Designing a minibinder against ribosomal protein bL25

A phenylalanine on one strand of the bacterial ribosomal protein bL25 offered a broad, oily surface for a binder to rest against.

Target sequence: MTPTDISLSLVSRAETGKENAKKLRREGKIPGVFYAHGEKSVPIVVEDRELAKVIAQVGGLIDVQIDGKKKRKAIIKDVQSDPITNKFFHVDIMGVHLKEKVTVTVPLHVVGDPVGVKDQGGILHQYSHEIDVSCLPLDIPDHVEVDVSELNIGDSITIGDIKIENVTIVGEEEQPLATILAPTVSKEPVEEEEGEEEAVEGEAEADGEEKTEE

Starting binder, 71 residues: SNYRYEEITDEMLDEQMEFINKLREKVLEKLENGEEGVSDEEYNRYMEEFREKFGSYYLFNLFYRKMRGLR

Predicted structure:
């Protein structure tokens, strides 16, 4: 991805009130904030359709102009939307410097038909559909893919299994991202072994005993 | 090619939103019928279909996370 021609026009706004945001949205405008390291945040407004077009074209670095001033490099850090209506509520735009690393959230896409599912009757379970990465703005990946084709029931893919040049995945290496679960009829697990967890409780109580003596 | 389409048109945006909204309507209909929503496998398939059709999935991914929360 080359960071050149995708631009978004922002307008600073003085009012940030509760009802003002509703008025903006009725007019096809989305309230938001622009911020950058070492600078005070700027409340902004952007046109709904223009925001959607920029998002549809690029997943990373863009140019922004606030009040028609000099273009600045930025990323769309977060967009809030209503899942019932798919309307935008708010946008966070972060100004960036090309030589400084940023942390961004990107889509996590599992690919492949796992043998645990197709051959063994298992169920694919994906713990997260997005992942945080740390990298330079020009190295922001569109998404992260993990291939689950060779996973059997009981197997998992973790953060430590992902390697992308110039990109650091944020999180613990052993954190699972996807797994293949055994199919279960989960209605009657209560017949056995309720008692094993009770012993753990008993030990926690023994602490409070330190009182008088003689 | 010699052309670079540097701007998405209103028609192209509307087509992407129509795809996304059809999926949303399908999820909502299933939930109204007391069914479970769409599985992880189905969501990943829809994402791949979107990418194949439109050449990207940025807009789909933006709304996808919220649609999964409808359960």
């Amino acid at each position: 991805m080359t960071p050149t021609d995708i631009s978004l026009s922002l307008v600073s706004r003085a009012e940030t009130g509760k009802e003002n945001a509703k008025k903006l949205r009725r007019e096809g405008k989305i309230p938001g904030v622009f911020y950058a390291h070492g600078e005070k945040s700027v409340p902004i407004v952007v046109e709904d359709r223009e925001l959607a077009k920029v998002i549809a074209q690029v997943g990373g670095l863009i140019d922004v102009q606030i009040d028609g001033k000099k273009k600045r490099k930025a990323i769309i850090k977060d967009v809030q939307s209503d899942p019932i209506t798919n309307k935008f509520f708010h946008v966070d735009i972060m100004g960036v410097h090309l030589k400084e690393k940023v942390t961004v959230t990107v889509p996590l896409h599992v690919v492949g038909d796992p043998v645990g599912v197709k051959d063994q009757g298992g169920i694919l379970h994906q713990y997260s559909h997005e992942i945080d990465v740390s990298c330079l703005p020009l190295d922001i990946p569109d998404h992260v893919e993990v291939d689950v084709s060779e996973l059997n029931i009981g197997d998992s893919i973790t953060i430590g299994d992902i390697k992308i040049e110039n990109v650091t995945i944020v999180g613990e290496e052993e954190q699972p991202l996807a797994t293949i679960l055994a199919p279960t009829v989960s209605k009657e697990p209560v017949e056995e072994e309720e008692g094993e967890e009770e012993a753990v409780e008993g030990e926690a109580e023994a602490d409070g005993e330190e009182k008088t003596e003689e | 090619s010699n052309y670079r389409y540097e701007e998405i048109t209103d028609e192209m945006l509307d087509e992407q939103m129509e795809f996304i909204n059809k999926l949303r309507e399908k999820v909502l209909e299933k939930l109204e019928n007391g069914e479970e929503g769409v599985s992880d496998e189905e969501y990943n398939r829809y994402m791949e279909e979107f990418r194949e059709k439109f050449g990207s999935y940025y807009l789909f991914n933006l709304f996808y996370r919220k649609m999964r929360g409808l359960r």

That phenylalanine, F88, lay against L62 and F63 on the binder's third helix. The first helix met target R49 and K53, and the second ran past target H109 and Q126. All structures and outcomes here were computed, and none came from an experiment. Each mutant was compared with the parent sequence, the best design up to that point.

1. Q16Y+E41D+Y64S+R68T came out far behind in the prediction. In the parent, binder Y64 and R68 had both hydrogen-bonded to target H129, and E41 had leaned on target L124. Shorter side chains may have fallen out of reach, but the mutant could not be placed reliably enough to tell.

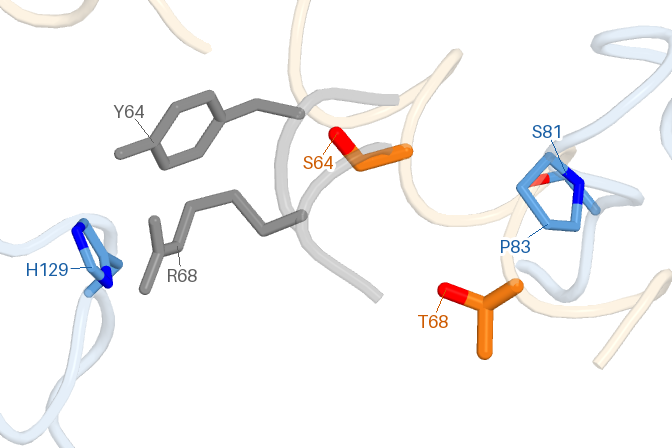
Y64S and R68T overlaid on the parent's pose near target S81, P83 and H129, with old side chains gray, new ones orange and target residues blue. Here and below, any dashes link polar atoms that lie close in one sampled model; some don't hold up in repeat predictions, and the text doesn't count them.

2. L13M+R51K+R65Y was predicted to impair binding. Binder M13 kept the leucine's contacts and added target K53, but K51 only grazed target E145, and Y65 gave up the salt bridge to target E130. Losing both charge pairs may have outweighed the extra packing.

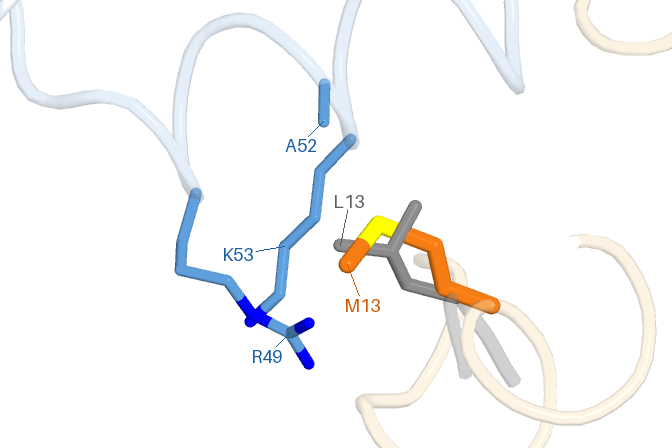
L13M beside target R49, A52 and K53.

3. With T9I+D40N+N44E, the modelled interface deteriorated sharply. Binder D40 had hydrogen-bonded to the backbone of target Q126, while N44 bonded to the same residue and packed against target V110. Moving a negative charge along the helix may have upset this arrangement, though no dependable pose emerged.

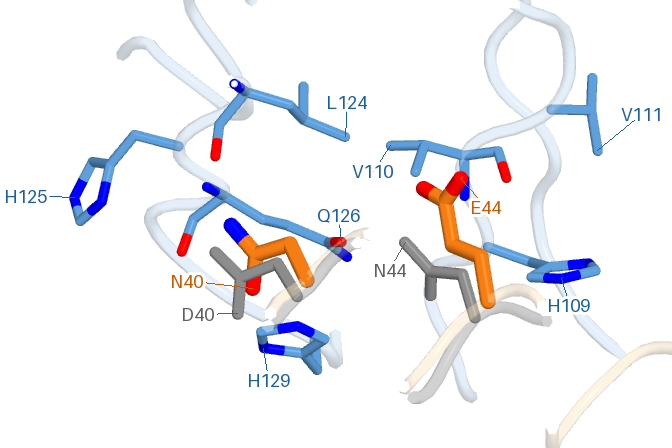
D40N and N44E overlaid on the parent's pose near target V110, Q126 and H129.

4. E7R+I8M+D14E+F63L was expected to hurt. Binder M8 gained contact with target A56, but E14 lost the salt bridge to target R49. Binder L63 made no lasting contact where phenylalanine had covered target S81, N86 and F88, suggesting that this patch suited a broad ring.

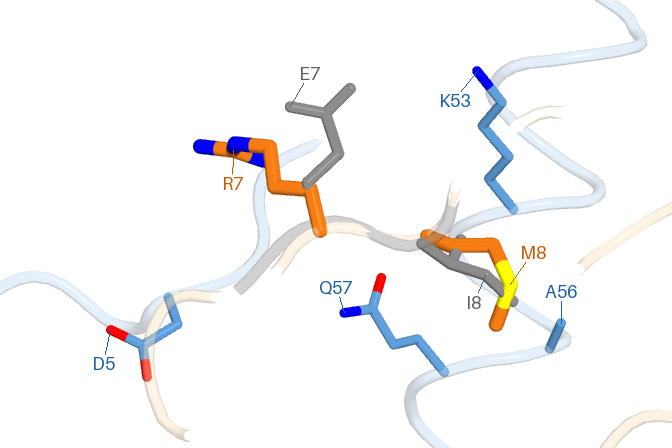
I8M and E7R near target K53, A56 and Q57.

5. E18R+L62V+K66P came out ahead in the prediction and became the parent sequence. The smaller binder V62 let go of target I55, kept V79 and F88, and formed a backbone hydrogen bond to target S81. Binder P66 stayed against target P83, F63 gained target K87, and R18 had no stable partner. The third helix may have seated better, even though binder Y64 left target H129.

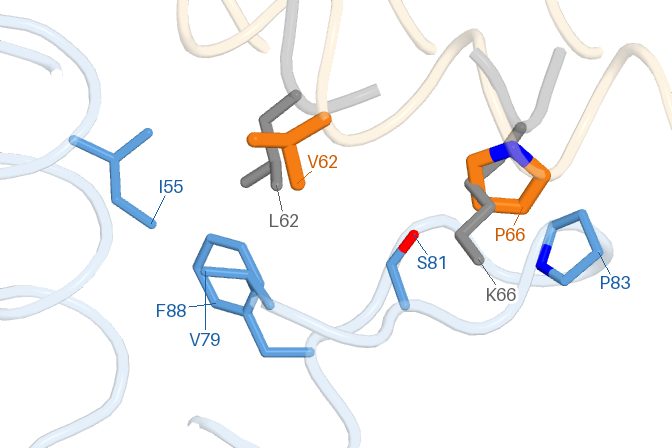
L62V and K66P with target I55, V79, S81, P83 and F88.

6. Y5E+D10E+L28V+R68E was predicted to bind more weakly. Binder E5 abandoned the tyrosine's packing against target T2, I6 and V58. Binder E10 kept the salt bridges to target R49 and K53 but lost a backbone hydrogen bond. Those losses perhaps outweighed a new bond from binder E68 to target H129.

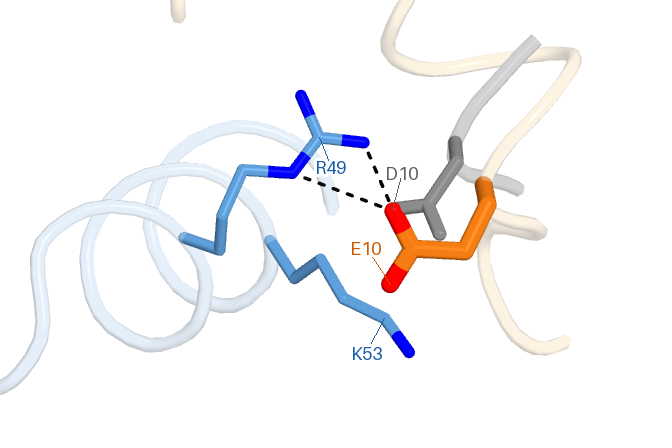
D10E facing target R49 and K53.

7. The modelled interface deteriorated badly with D10A+L28W+R51Y. Binder A10 could not pair with target R49 or K53, and Y51 lost the salt bridge to target E145. Binder W28 did pack against target P83 and I84, but apparently could not make up for the missing charge pairs.

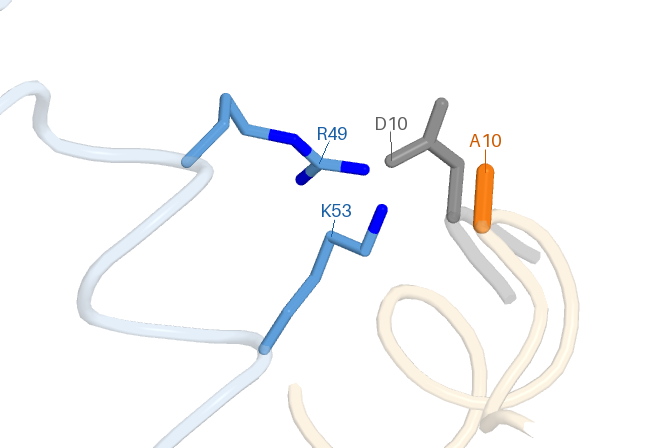
D10A beside target R49 and K53.

8. Y5R+L13R+R68S fell far behind in the prediction. Binder Y5 had rested on target T2, I6 and V58, L13 on target R49 and A52, and R68 on target H129. An arginine at position 13 might be repelled by target R49, but without a trustworthy pose that remained a guess.

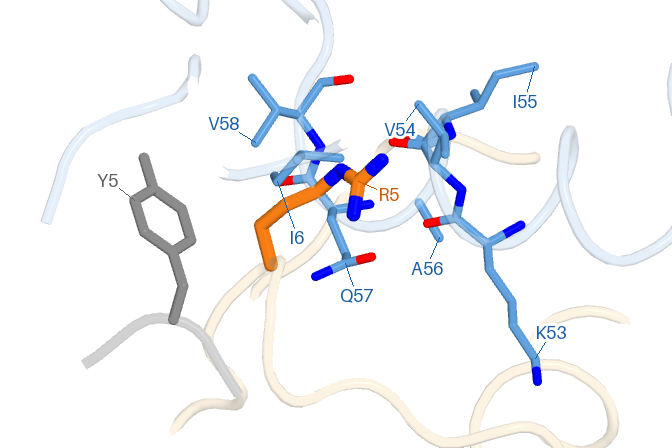
Y5R overlaid on the parent's pose near target I6, Q57 and V58.

9. K22R+K53R+Y58R+N61D was predicted to improve binding, and all its substitutions were carried forward. Binder Y58 had hydrogen-bonded to target D142, whereas R58 formed a salt bridge with it and bonded to the backbone of target A56. Binder D61 stayed on target P107 and added a hydrogen bond to H109. Since binder R22 and R53 made no lasting target contact, these polar pairings were the likelier explanation.

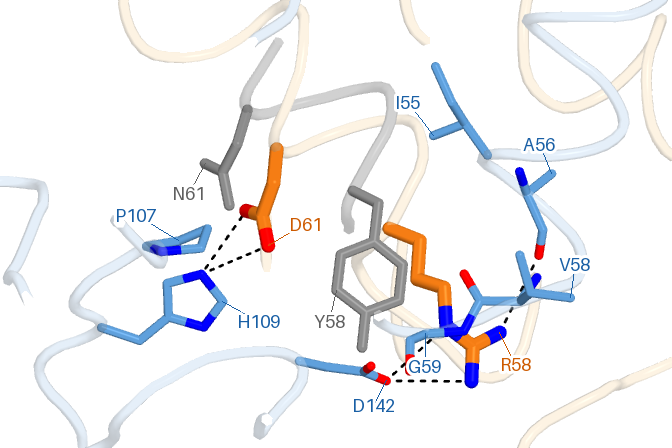
Y58R and N61D with target A56, P107, H109 and D142.

10. K26R+Y57V was predicted to bind more tightly and took over as the parent sequence. Binder Y57 had lain against target H109 and H143; V57 packed against P107 and H143 and made a backbone hydrogen bond to target D142. Binder R26 stayed clear of the target. The smaller valine may have let the second helix settle, since binder D40 and Y43 now engaged target H129 and N44 bonded to target H109.

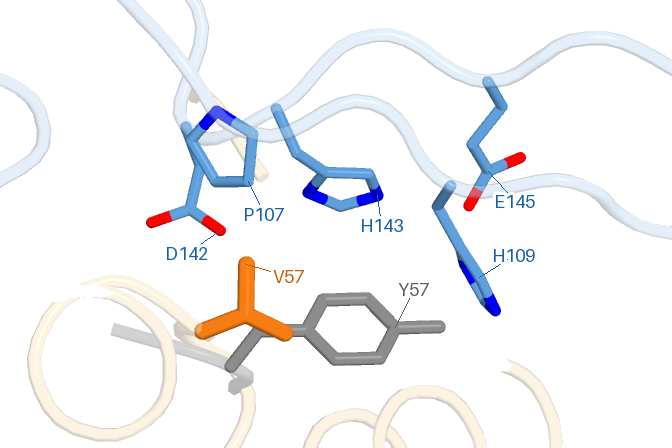
Y57V among target P107, H109, D142 and H143.

11. I8V+E48D left predicted binding essentially unchanged, so the parent stayed. Binder V8 lost target K53 but kept A56 and Q57. Binder D48 still touched target H109 and no longer sat close to the like-charged target E145. A small loss and a small relief may have cancelled.

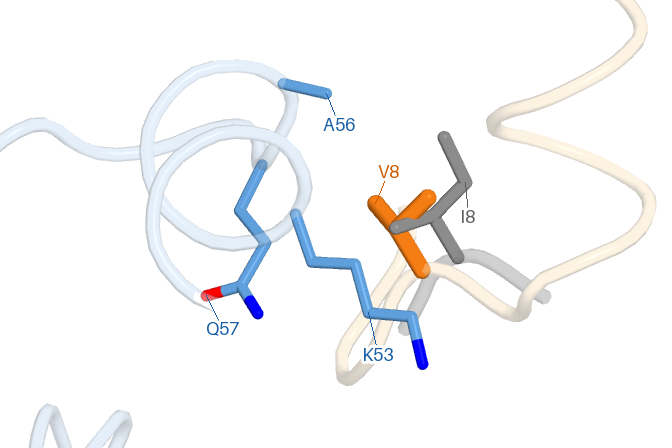
I8V beside target K53, A56 and Q57.

12. I8W+Y43S+M67N was expected to hurt considerably. Despite its bulk, binder W8 touched only target A56 and Q57, as valine had. Binder S43 lost the tyrosine's packing on target H129, and N67 lost a faint contact with target P83 and N86. The pose shifted, and binder D40 and N44 lost bonds to target H129 and H109, suggesting a loosened second helix.

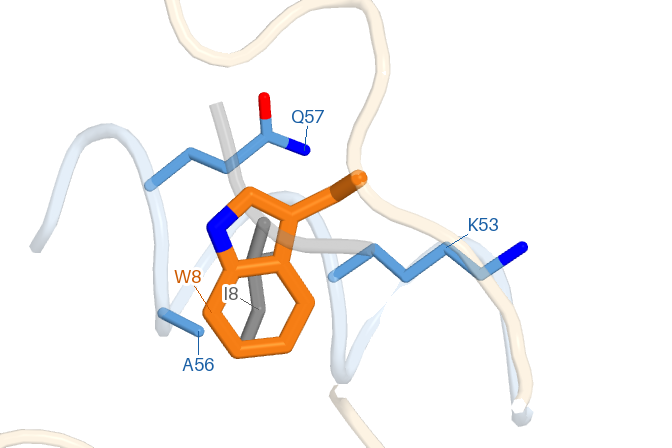
I8W beside target K53, A56 and Q57.

13. K30R+M47S came out behind in the prediction. Binder position 30 had no stable target contact either way. Binder S47 traded the methionine's packing on target H109 for a hydrogen bond, while N44 and E48 lost contacts with that histidine. The long, nonpolar side chain seemed the better partner for the ring.

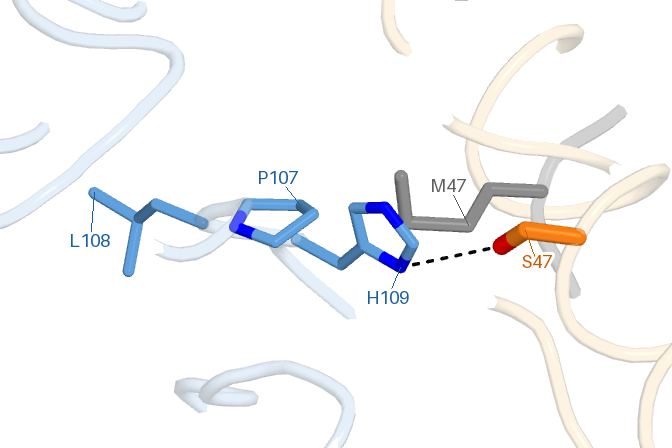
M47S near target P107, L108 and H109.

14. For I20L+Y43F+N44H+F63M, the modelled interface deteriorated and the pose moved. Binder H44 kept a hydrogen bond to the backbone of target V110 but lost those to H109 and Q126. Binder F43 only brushed target H129, and M63 held target N86 and F88 without S81 or K87. Any of these thinner contacts could have contributed.

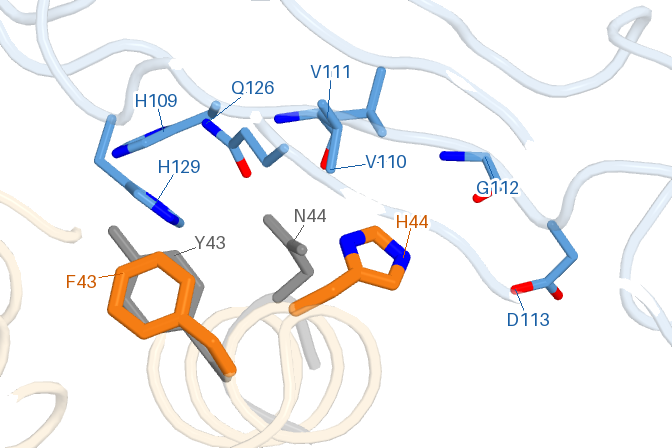
N44H and Y43F near target H109, V110, Q126 and H129.

15. D14W+D40F+E41G+V62T was predicted to bind far more weakly. Binder W14 lost the salt bridge to target R49, G41 left target L124, and F40 packed against target Q126 and H129 without the aspartate's hydrogen bonds. Binder T62 preserved the valine's contacts, so the cost probably lay elsewhere.

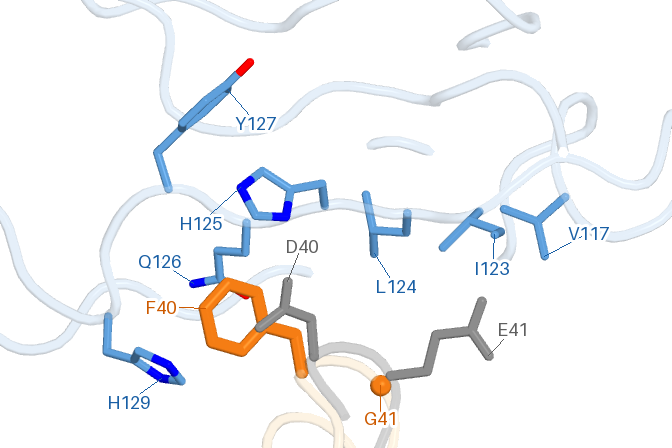
D40F and E41G near target L124, Q126 and H129.

16. M47S+R51Y was expected to hurt. Binder S47 both touched and hydrogen-bonded to target H109, yet N44 and E48 again lost contacts there. Binder Y51 remained on target H143 without the salt bridge to E145. The repeated pattern cast suspicion on the serine.

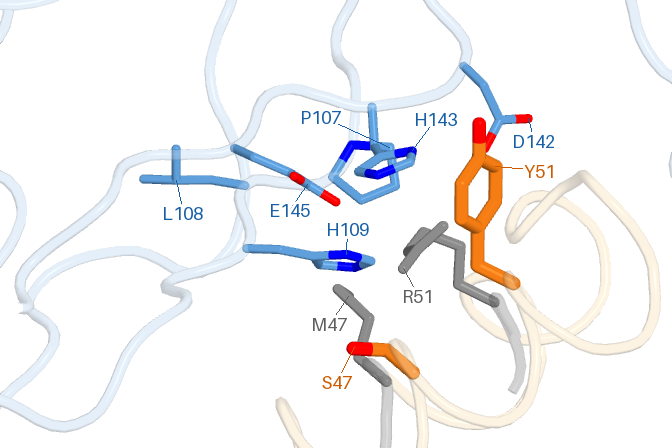
R51Y and M47S near target H109, H143 and E145.

17. N33R+E48R+R51Y came out level in the prediction and was not kept. Binder R33 had no lasting target contact, and Y51 again kept target H143 but lost E145. Binder R48 only skimmed target H109, but removed an acid from beside target E145, which may have compensated. The salt bridge at position 51 thus appeared dispensable in this setting.

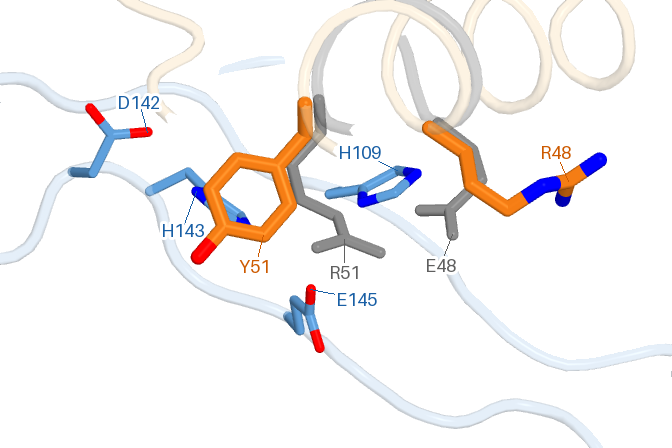
R51Y and E48R near target H109, H143 and E145.

The best design was mutant 10, which carried E18R+K22R+K26R+K53R+Y57V+Y58R+N61D+L62V+K66P. It came out far ahead of the start in the prediction, with a confidently modelled interface.

Final sequence: SNYRYEEITDEMLDEQMRFINRLRERVLEKLENGEEGVSDEEYNRYMEEFRERFGSVRLFDVFYRPMRGLR

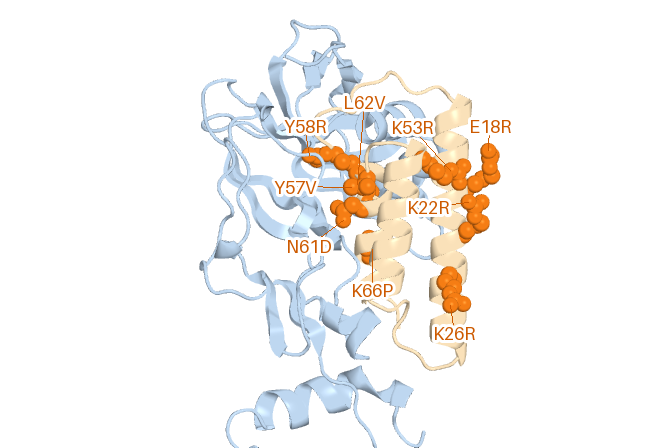
The final complex, with the target pale blue, the binder pale orange and the substituted side chains as orange spheres.

Because substitutions always came in groups, the lessons for single positions were inferences. Around the binder's first helix, the predictions favored aspartates at 10 and 14 facing the basic patch of target R49 and K53, with L13 packed alongside, Y5 on target V58, and isoleucine or valine at 8. On the second helix, they favored binder D40 and N44 for hydrogen bonds around target Q126, Y43 against target H129, and M47 against target H109. Binder positions 48 and 51 looked more flexible when changed together.

In and just before the third helix, the predictions favored compact binder valines at 57 and 62, R58 paired with target D142, D61 on target P107, and P66 on target P83. They also favored keeping the ring of binder F63 against target F88, and R65 and R68 near target D78 and E130. What they disfavored was removing the acids opposite target R49, shrinking binder position 43 or 47 to serine, and trading well-placed hydrogen bonds for bulk.